Designing a nanobody against a Brevibacillus carrier domain

The target was a carrier domain-containing protein from Brevibacillus, possibly just one domain of it: MGTTNSADYGLVIKNDLAEIIKSHYGQEVDPASISNDLDIIKQYNLDSIVIMELLVTIEKRFDIQIEDDELSSELVRTIHTVVTYIQSKKR

The starting binder was this nanobody: QVQLQESGGGLVQAGGSLRLSCAASGTTSILDAMGWYRQAPGKERELVAGINSGRYAKYADSVKSRFTISRDNAKNTVYLQMNSLKPEDTAVYYCAALLLGPELYMYWGQGTQVTVSS

The two are predicted to dock like this:
């Protein structure tokens, strides 16, 4: 029986991000190469459509609802920030 | 604050066309992304098309060449022209929008039904 932790959430999000980047930009990204503290917006030049799709994917993947006043412009900047937010919604 | 109002849904025969509109109110800021998602009964919500403030557009593979997204930045309004409609396009279509300001805001409309009869 496996144990779920923040590293598991991070890997799931990295996989989702890599697929979104491939779908929208045609760029192959190895999910394992994405550092948790990497500025993913700057590194992959994410446009607002891709950011919107990432947020929708996170809500669905983790069965959460991102509320308007809970978000900051930094939420999606790193894997770490996204994982921290998801953990706050799950506990 | 921001509210999204969809219009233009309805019943149409296969091969027909519909044009959806979604107007954003409650902000003077140009929304950084606007788009359409759809959800059919028993299926997951999926992106149909998105467009940024610079009018760069992306489409789901299933709707490429048949659907066209556009926007009027002055009106904060997004449009989806749907041509050559198929029964599998039947779904509730939701308008979505993203504002990237000092805070990040994501907004959803209430949805509009599109039904394509064979």
């Amino acid at each position: 029986m496996g144990t779920t932790n923040s590293a598991d959430y991070g890997l799931v999000i990295k996989n989702d991000l890599a697929e979104i980047i491939k779908s929208h930009y045609g760029q192959e990204v190895d999910p394992a190469s994405i550092s948790n503290d990497l500025d993913i917006i700057k590194q992959y030049n994410l446009d607002s459509i891709v950011i919107m799709e990432l947020l929708v994917t996170i809500e669905k993947r983790f069965d959460i609802q991102i509320e308007d006043d809970e978000l900051s412009s930094e939420l999606v900047r790193t894997i770490h920030t996204v994982v921290t937010y998801i953990q706050s919604k799950k506990r | 604050q921001v509210q999204l109002q969809e219009s233009g849904g309805g019943l149409v025969q296969a091969g027909g066309s519909l044009r959806l509109s979604c107007a954003a109110s409650g902000t003077t800021s140009i929304l950084d992304a606007m788009g359409w998602y759809r959800q059919a009964p028993g299926k997951e919500r999926e992106l149909v098309a998105g467009i940024n403030s610079g009018r760069y557009a992306k489409y789901a593979d299933s709707v490429k060449s048949r659907f066209t997204i556009s926007r009027d930045n002055a009106k904060n309004t997004v449009y989806l022209q749907m041509n050559s409609l198929k029964p599998e396009d039947t779904a509730v279509y939701y308008c979505a929008a993203l504002l990237l300001g000092p805070e990040l805001y994501m907004y959803w409309g209430q949805g509009t039904q599109v039904t394509v009869s064979s």

The site was a helical surface presenting target Ile49, Ile51, Met52, Leu55 and Val56, bordered by polar residues and an acidic loop containing Asp68 and Asp69. The binder's CDR3 lay across it, supported by CDR1, CDR2 and the framework. Numbering runs sequentially along each chain, with no antibody scheme. All structures and binding outcomes here were computed, and none was measured.

With tyrosine in place of the binder's Leu98, predicted affinity fell sharply from the starting design. This CDR3 leucine had rested against target Ser48, Ile51 and Met52, and the mutant could not be placed reliably. The phenol ring was probably too large or too polar for that space.

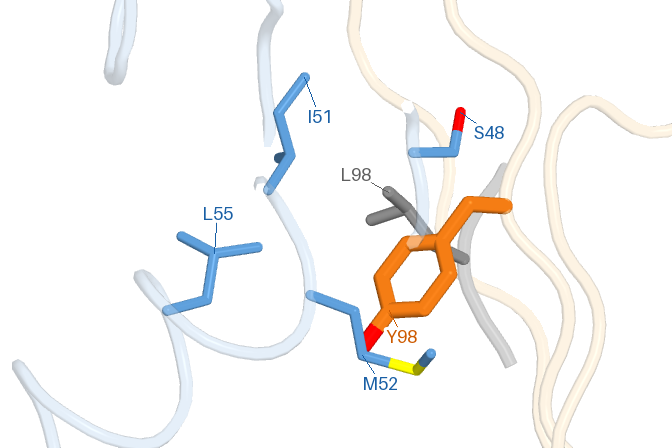
Tyrosine in place of Leu98 near target Ser48, Ile51, Met52 and Leu55, with the old side chain gray, the new one orange and target residues blue. In every panel, a dashed line is a polar contact in that particular model; the description keeps to bonds found in a majority of the models.

Tryptophan in place of Asn52, in CDR2, was predicted to be damaging. The small amide had touched target Ile49. The mutant's position was uncertain, so crowding by the indole was only a plausible explanation.

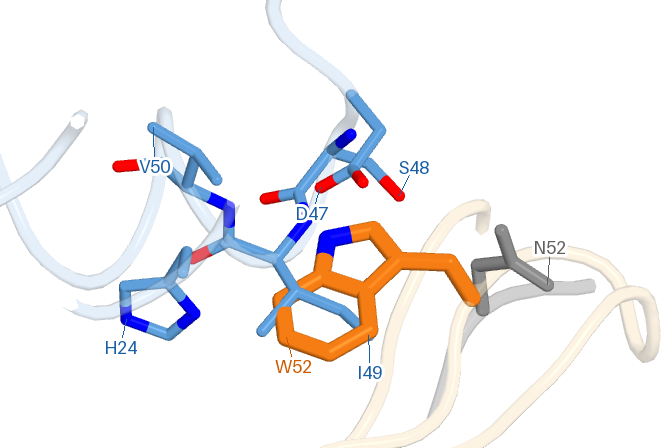
Tryptophan in place of Asn52, overlaid on the earlier pose near target Ser48, Ile49 and Val50.

Asparagine in place of Tyr107, in CDR3, raised predicted affinity, and this mutant became the current lead. The tyrosine had only grazed target Asp68, and the asparagine made no lasting contact. Binder Leu98 and Pro102 each lost a contact too, leaving the gain unexplained.

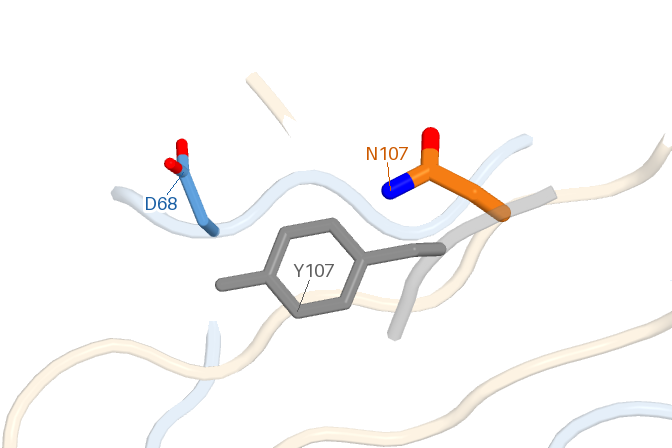
Asparagine in place of Tyr107, with target Asp68.

Histidine in place of Leu104 lowered predicted affinity greatly. The CDR3 leucine had nestled against target Leu55, Leu71 and Ser72. Histidine kept the latter two and formed hydrogen bonds to the backbone of target Asp68 and Leu71, but lost Leu55. The polar bonds apparently could not replace hydrophobic packing.

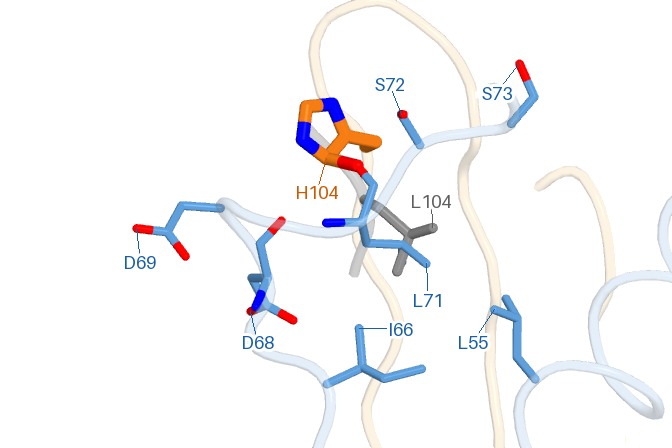
Histidine in place of Leu104, with target Leu55, Asp68, Leu71 and Ser72.

Arginine in place of Leu104 was predicted to be severely damaging. It too lost target Leu55, while binder Lys58 gave up its salt bridge to target Asp47 and its contact with Ile49. Both mutations suggested that position 104 needed a nonpolar side chain touching Leu55.

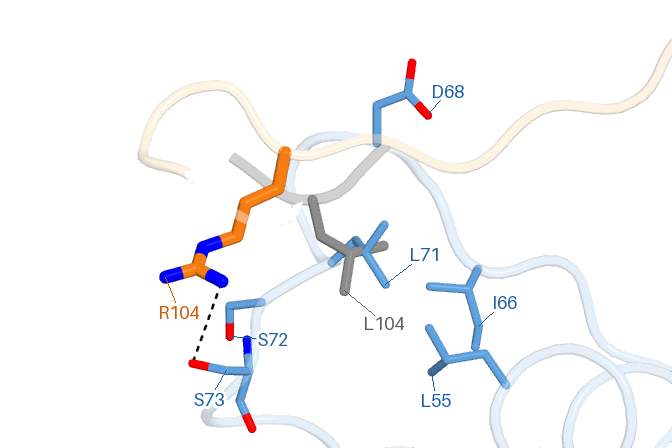
Arginine in place of Leu104, with target Leu55, Leu71 and Ser72.

Leucine in place of Glu103 was predicted to be tolerated, without displacing the current lead. A glancing contact with target Asp68 became an equally faint one with Leu71. Removing a negative charge near the acidic loop brought no evident benefit on its own.

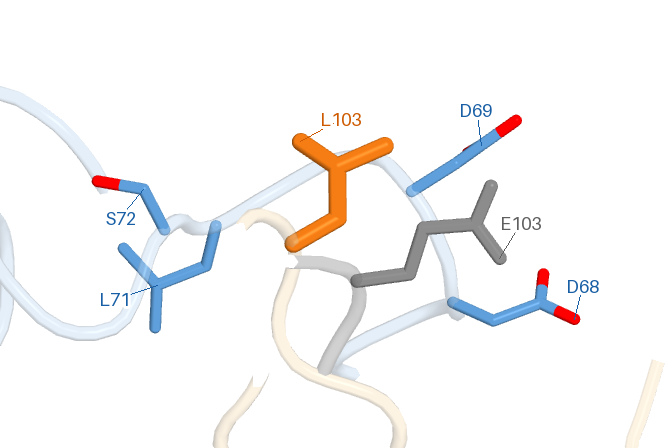
Leucine in place of Glu103, with target Asp68, Asp69 and Leu71.

With tyrosine in place of Ala96, predicted affinity dropped steeply. The alanine, at the base of CDR3, had just brushed target Met52, and the mutant had no dependable binding geometry. A small residue with little contact may still occupy a space too tight for a ring.

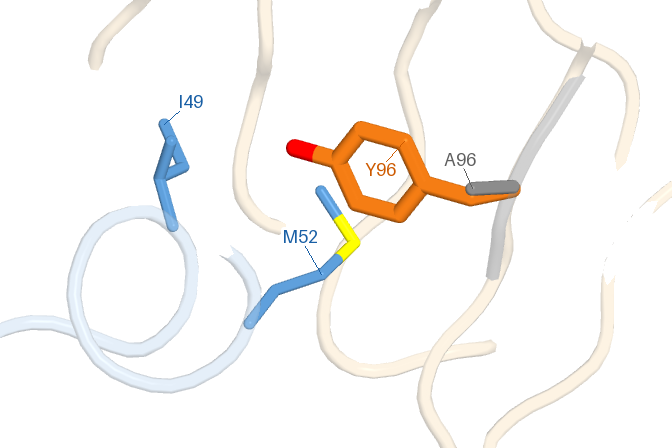
Tyrosine in place of Ala96, overlaid on the earlier pose near target Ile49 and Met52.

One mutant combined arginine in place of Leu99, leucine in place of Glu103 and leucine in place of Met106. Predicted affinity rose, and all three mutations entered the current lead. Leu106 retained methionine's contacts with target Leu55, Val56 and Glu59, Leu103 leaned on target Asp69, and Arg99 had no consistent partner yet. Positive charge might have suited this acidic target, and branched leucine the helix, but no single mutation could be credited.

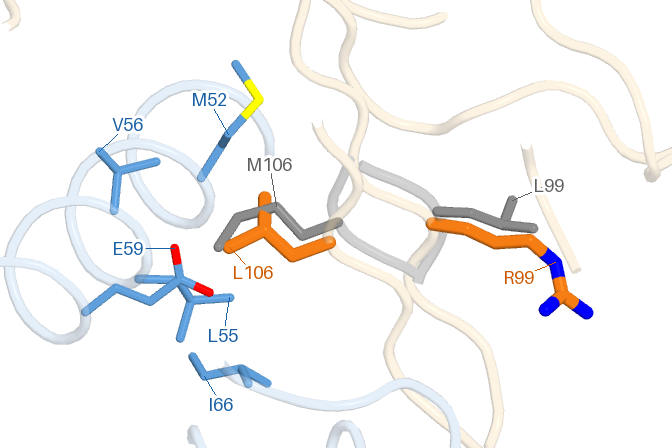
Leucine in place of Met106 and arginine in place of Leu99, with target Leu55, Val56 and Glu59.

Phenylalanine in place of Leu98, phenylalanine in place of Leu100 and leucine in place of Tyr105 together caused a large fall in predicted affinity. Both original leucines had touched target Ile51, Leu98 also Met52, and Tyr105 had met target Asp68. No convincing complex emerged. The result echoed the earlier ring at position 98, though the three effects could not be separated.

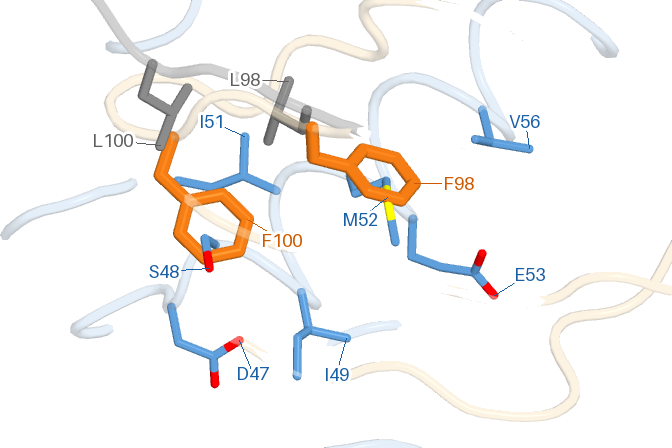
Phenylalanines in place of Leu98 and Leu100, overlaid on the earlier pose near target Ser48, Ile51 and Met52.

Proline in place of Leu106 was predicted to be highly damaging. It held target Leu55 but no longer reached Val56 or Glu59, and binder Trp108 lost its hydrogen bond to Glu59. The short ring probably covered too little of the helix and may have distorted the CDR3 backbone.

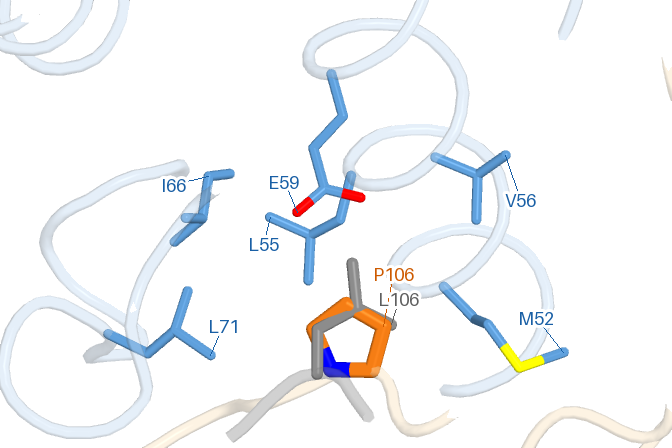
Proline in place of Leu106, with target Leu55, Val56 and Glu59.

Predicted affinity under glutamine in place of Leu100 fell. The side chain traded target Ile51 for Ser48, and the salt bridge from binder Glu44 to target Lys60 disappeared. A polar amide seemed a poorer partner for isoleucine than leucine had been.

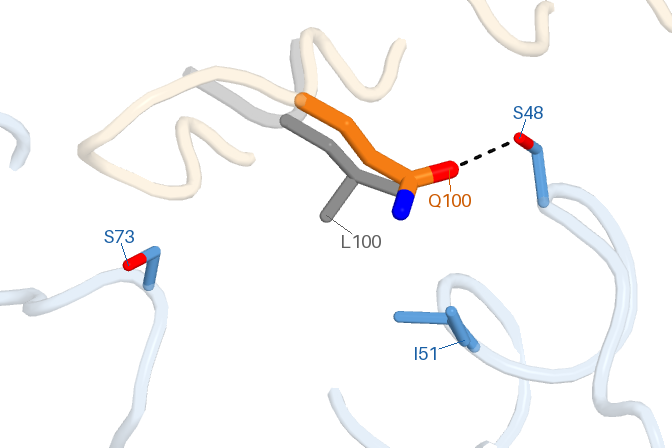
Glutamine in place of Leu100, with target Ser48, Ile51 and Ser73.

Proline in place of Asp32, in CDR1, reduced predicted affinity substantially. The backbone hydrogen bond to target Ser48 survived, although binder Leu106 lost touch with target Glu59. These modest changes did not account for the fall, and proline may have strained the loop.

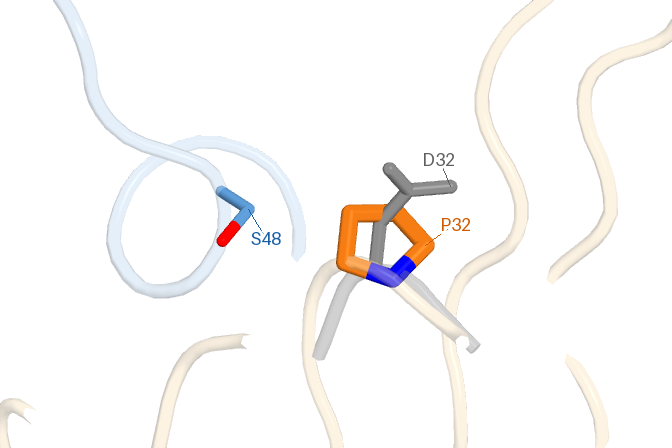
Proline in place of Asp32, with target Ser48.

Serine in place of Tyr105 was predicted to be advantageous and was kept in the current lead. Serine still touched target Asp68. Nearby, the backbone of binder Pro102 gained hydrogen bonds to target Ser72 and Ser73, and Leu103 settled against Ser72. Removing the ring may have let CDR3 sit closer to the target.

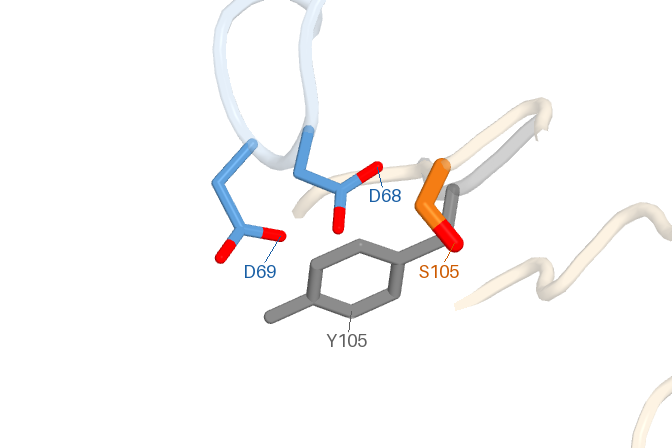
Serine in place of Tyr105, with target Asp68 and Asp69.

Asparagine in place of Tyr56 left predicted affinity about level, and the current lead stayed. Either residue at this CDR2 position only skimmed target Ile49, so the ring probably contributed little.

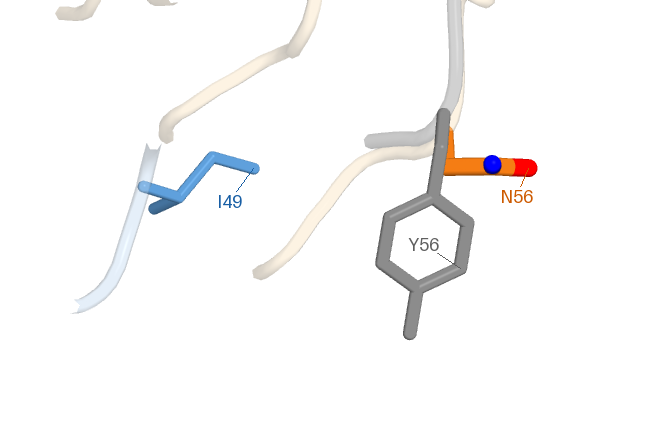
Asparagine in place of Tyr56, with target Ile49.

Glutamine in place of Gly101 was predicted to be tolerated but was not retained. A side-chain hydrogen bond to target Ser73 replaced glycine's backbone bond, while binder Pro102 lost its bonds to Ser72 and Ser73. The rearranged network appeared roughly equivalent.

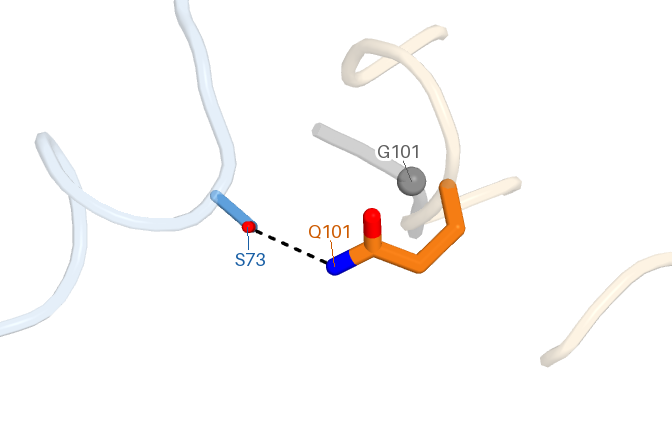
Glutamine in place of Gly101, with target Ser73.

With proline in place of Ala33, asparagine in place of Arg99 and leucine in place of Gly101, predicted affinity fell. Proline preserved alanine's contacts with target Ser48, Ile49 and Met52. However, the salt bridge that Arg99 had by then formed with target Asp69 vanished, as did the bond from position 101 to target Ser73. Binder Leu98 also shifted from target Ile51 to Leu55. Any of these changes could have contributed.

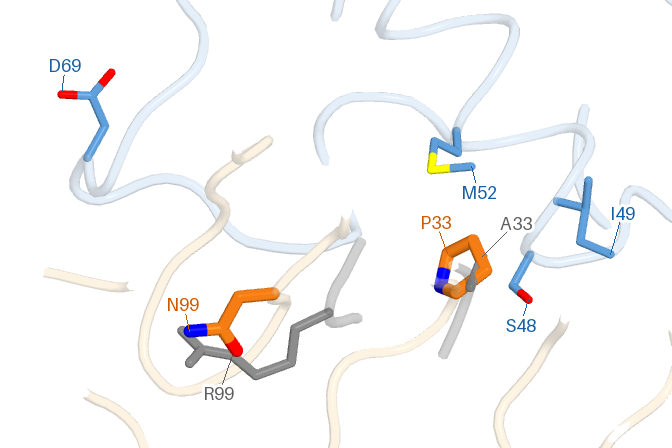
Proline in place of Ala33 and asparagine in place of Arg99, with target Ser48, Ile49, Met52 and Asp69.

The best design carried Arg99, Leu103, Ser105, Leu106 and Asn107, all in CDR3. Its predicted affinity was far above the start, and its interface was modelled with confidence: QVQLQESGGGLVQAGGSLRLSCAASGTTSILDAMGWYRQAPGKERELVAGINSGRYAKYADSVKSRFTISRDNAKNTVYLQMNSLKPEDTAVYYCAALRLGPLLSLNWGQGTQVTVSS

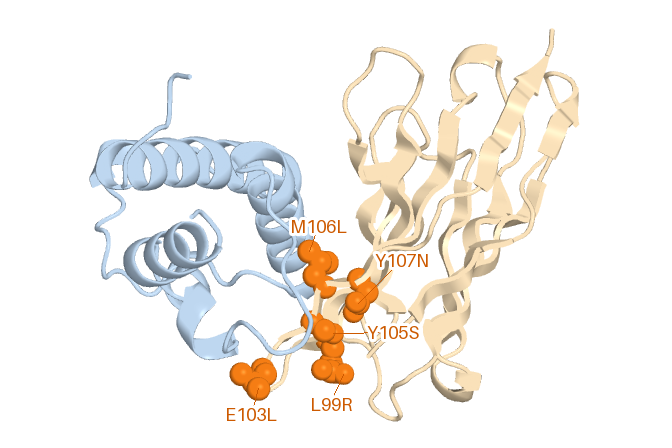
The final complex, with the target pale blue, the binder pale orange and side chains differing from the start as orange spheres.

The predictions favored aliphatic side chains over the target's hydrophobic helix: binder Leu98 on Ile51 and Met52, Leu100 on Ile51, Leu104 on Leu55 and Leu71, and Leu106 on Leu55 and Val56. Around this core, the best model paired binder Glu44, Lys58 and Arg99 with target Lys60, Asp47 and Asp69, respectively, while binder Tyr37 and Trp108 covered Val56. Beside target Asp68, small polar residues were preferred to tyrosine at binder positions 105 and 107, with the CDR3 backbone bonding to target Ser72 and Ser73. The predictions argued against bulky rings at binder positions 52, 96 and 98, polar replacements at 100 and 104, and proline at 32 and 106.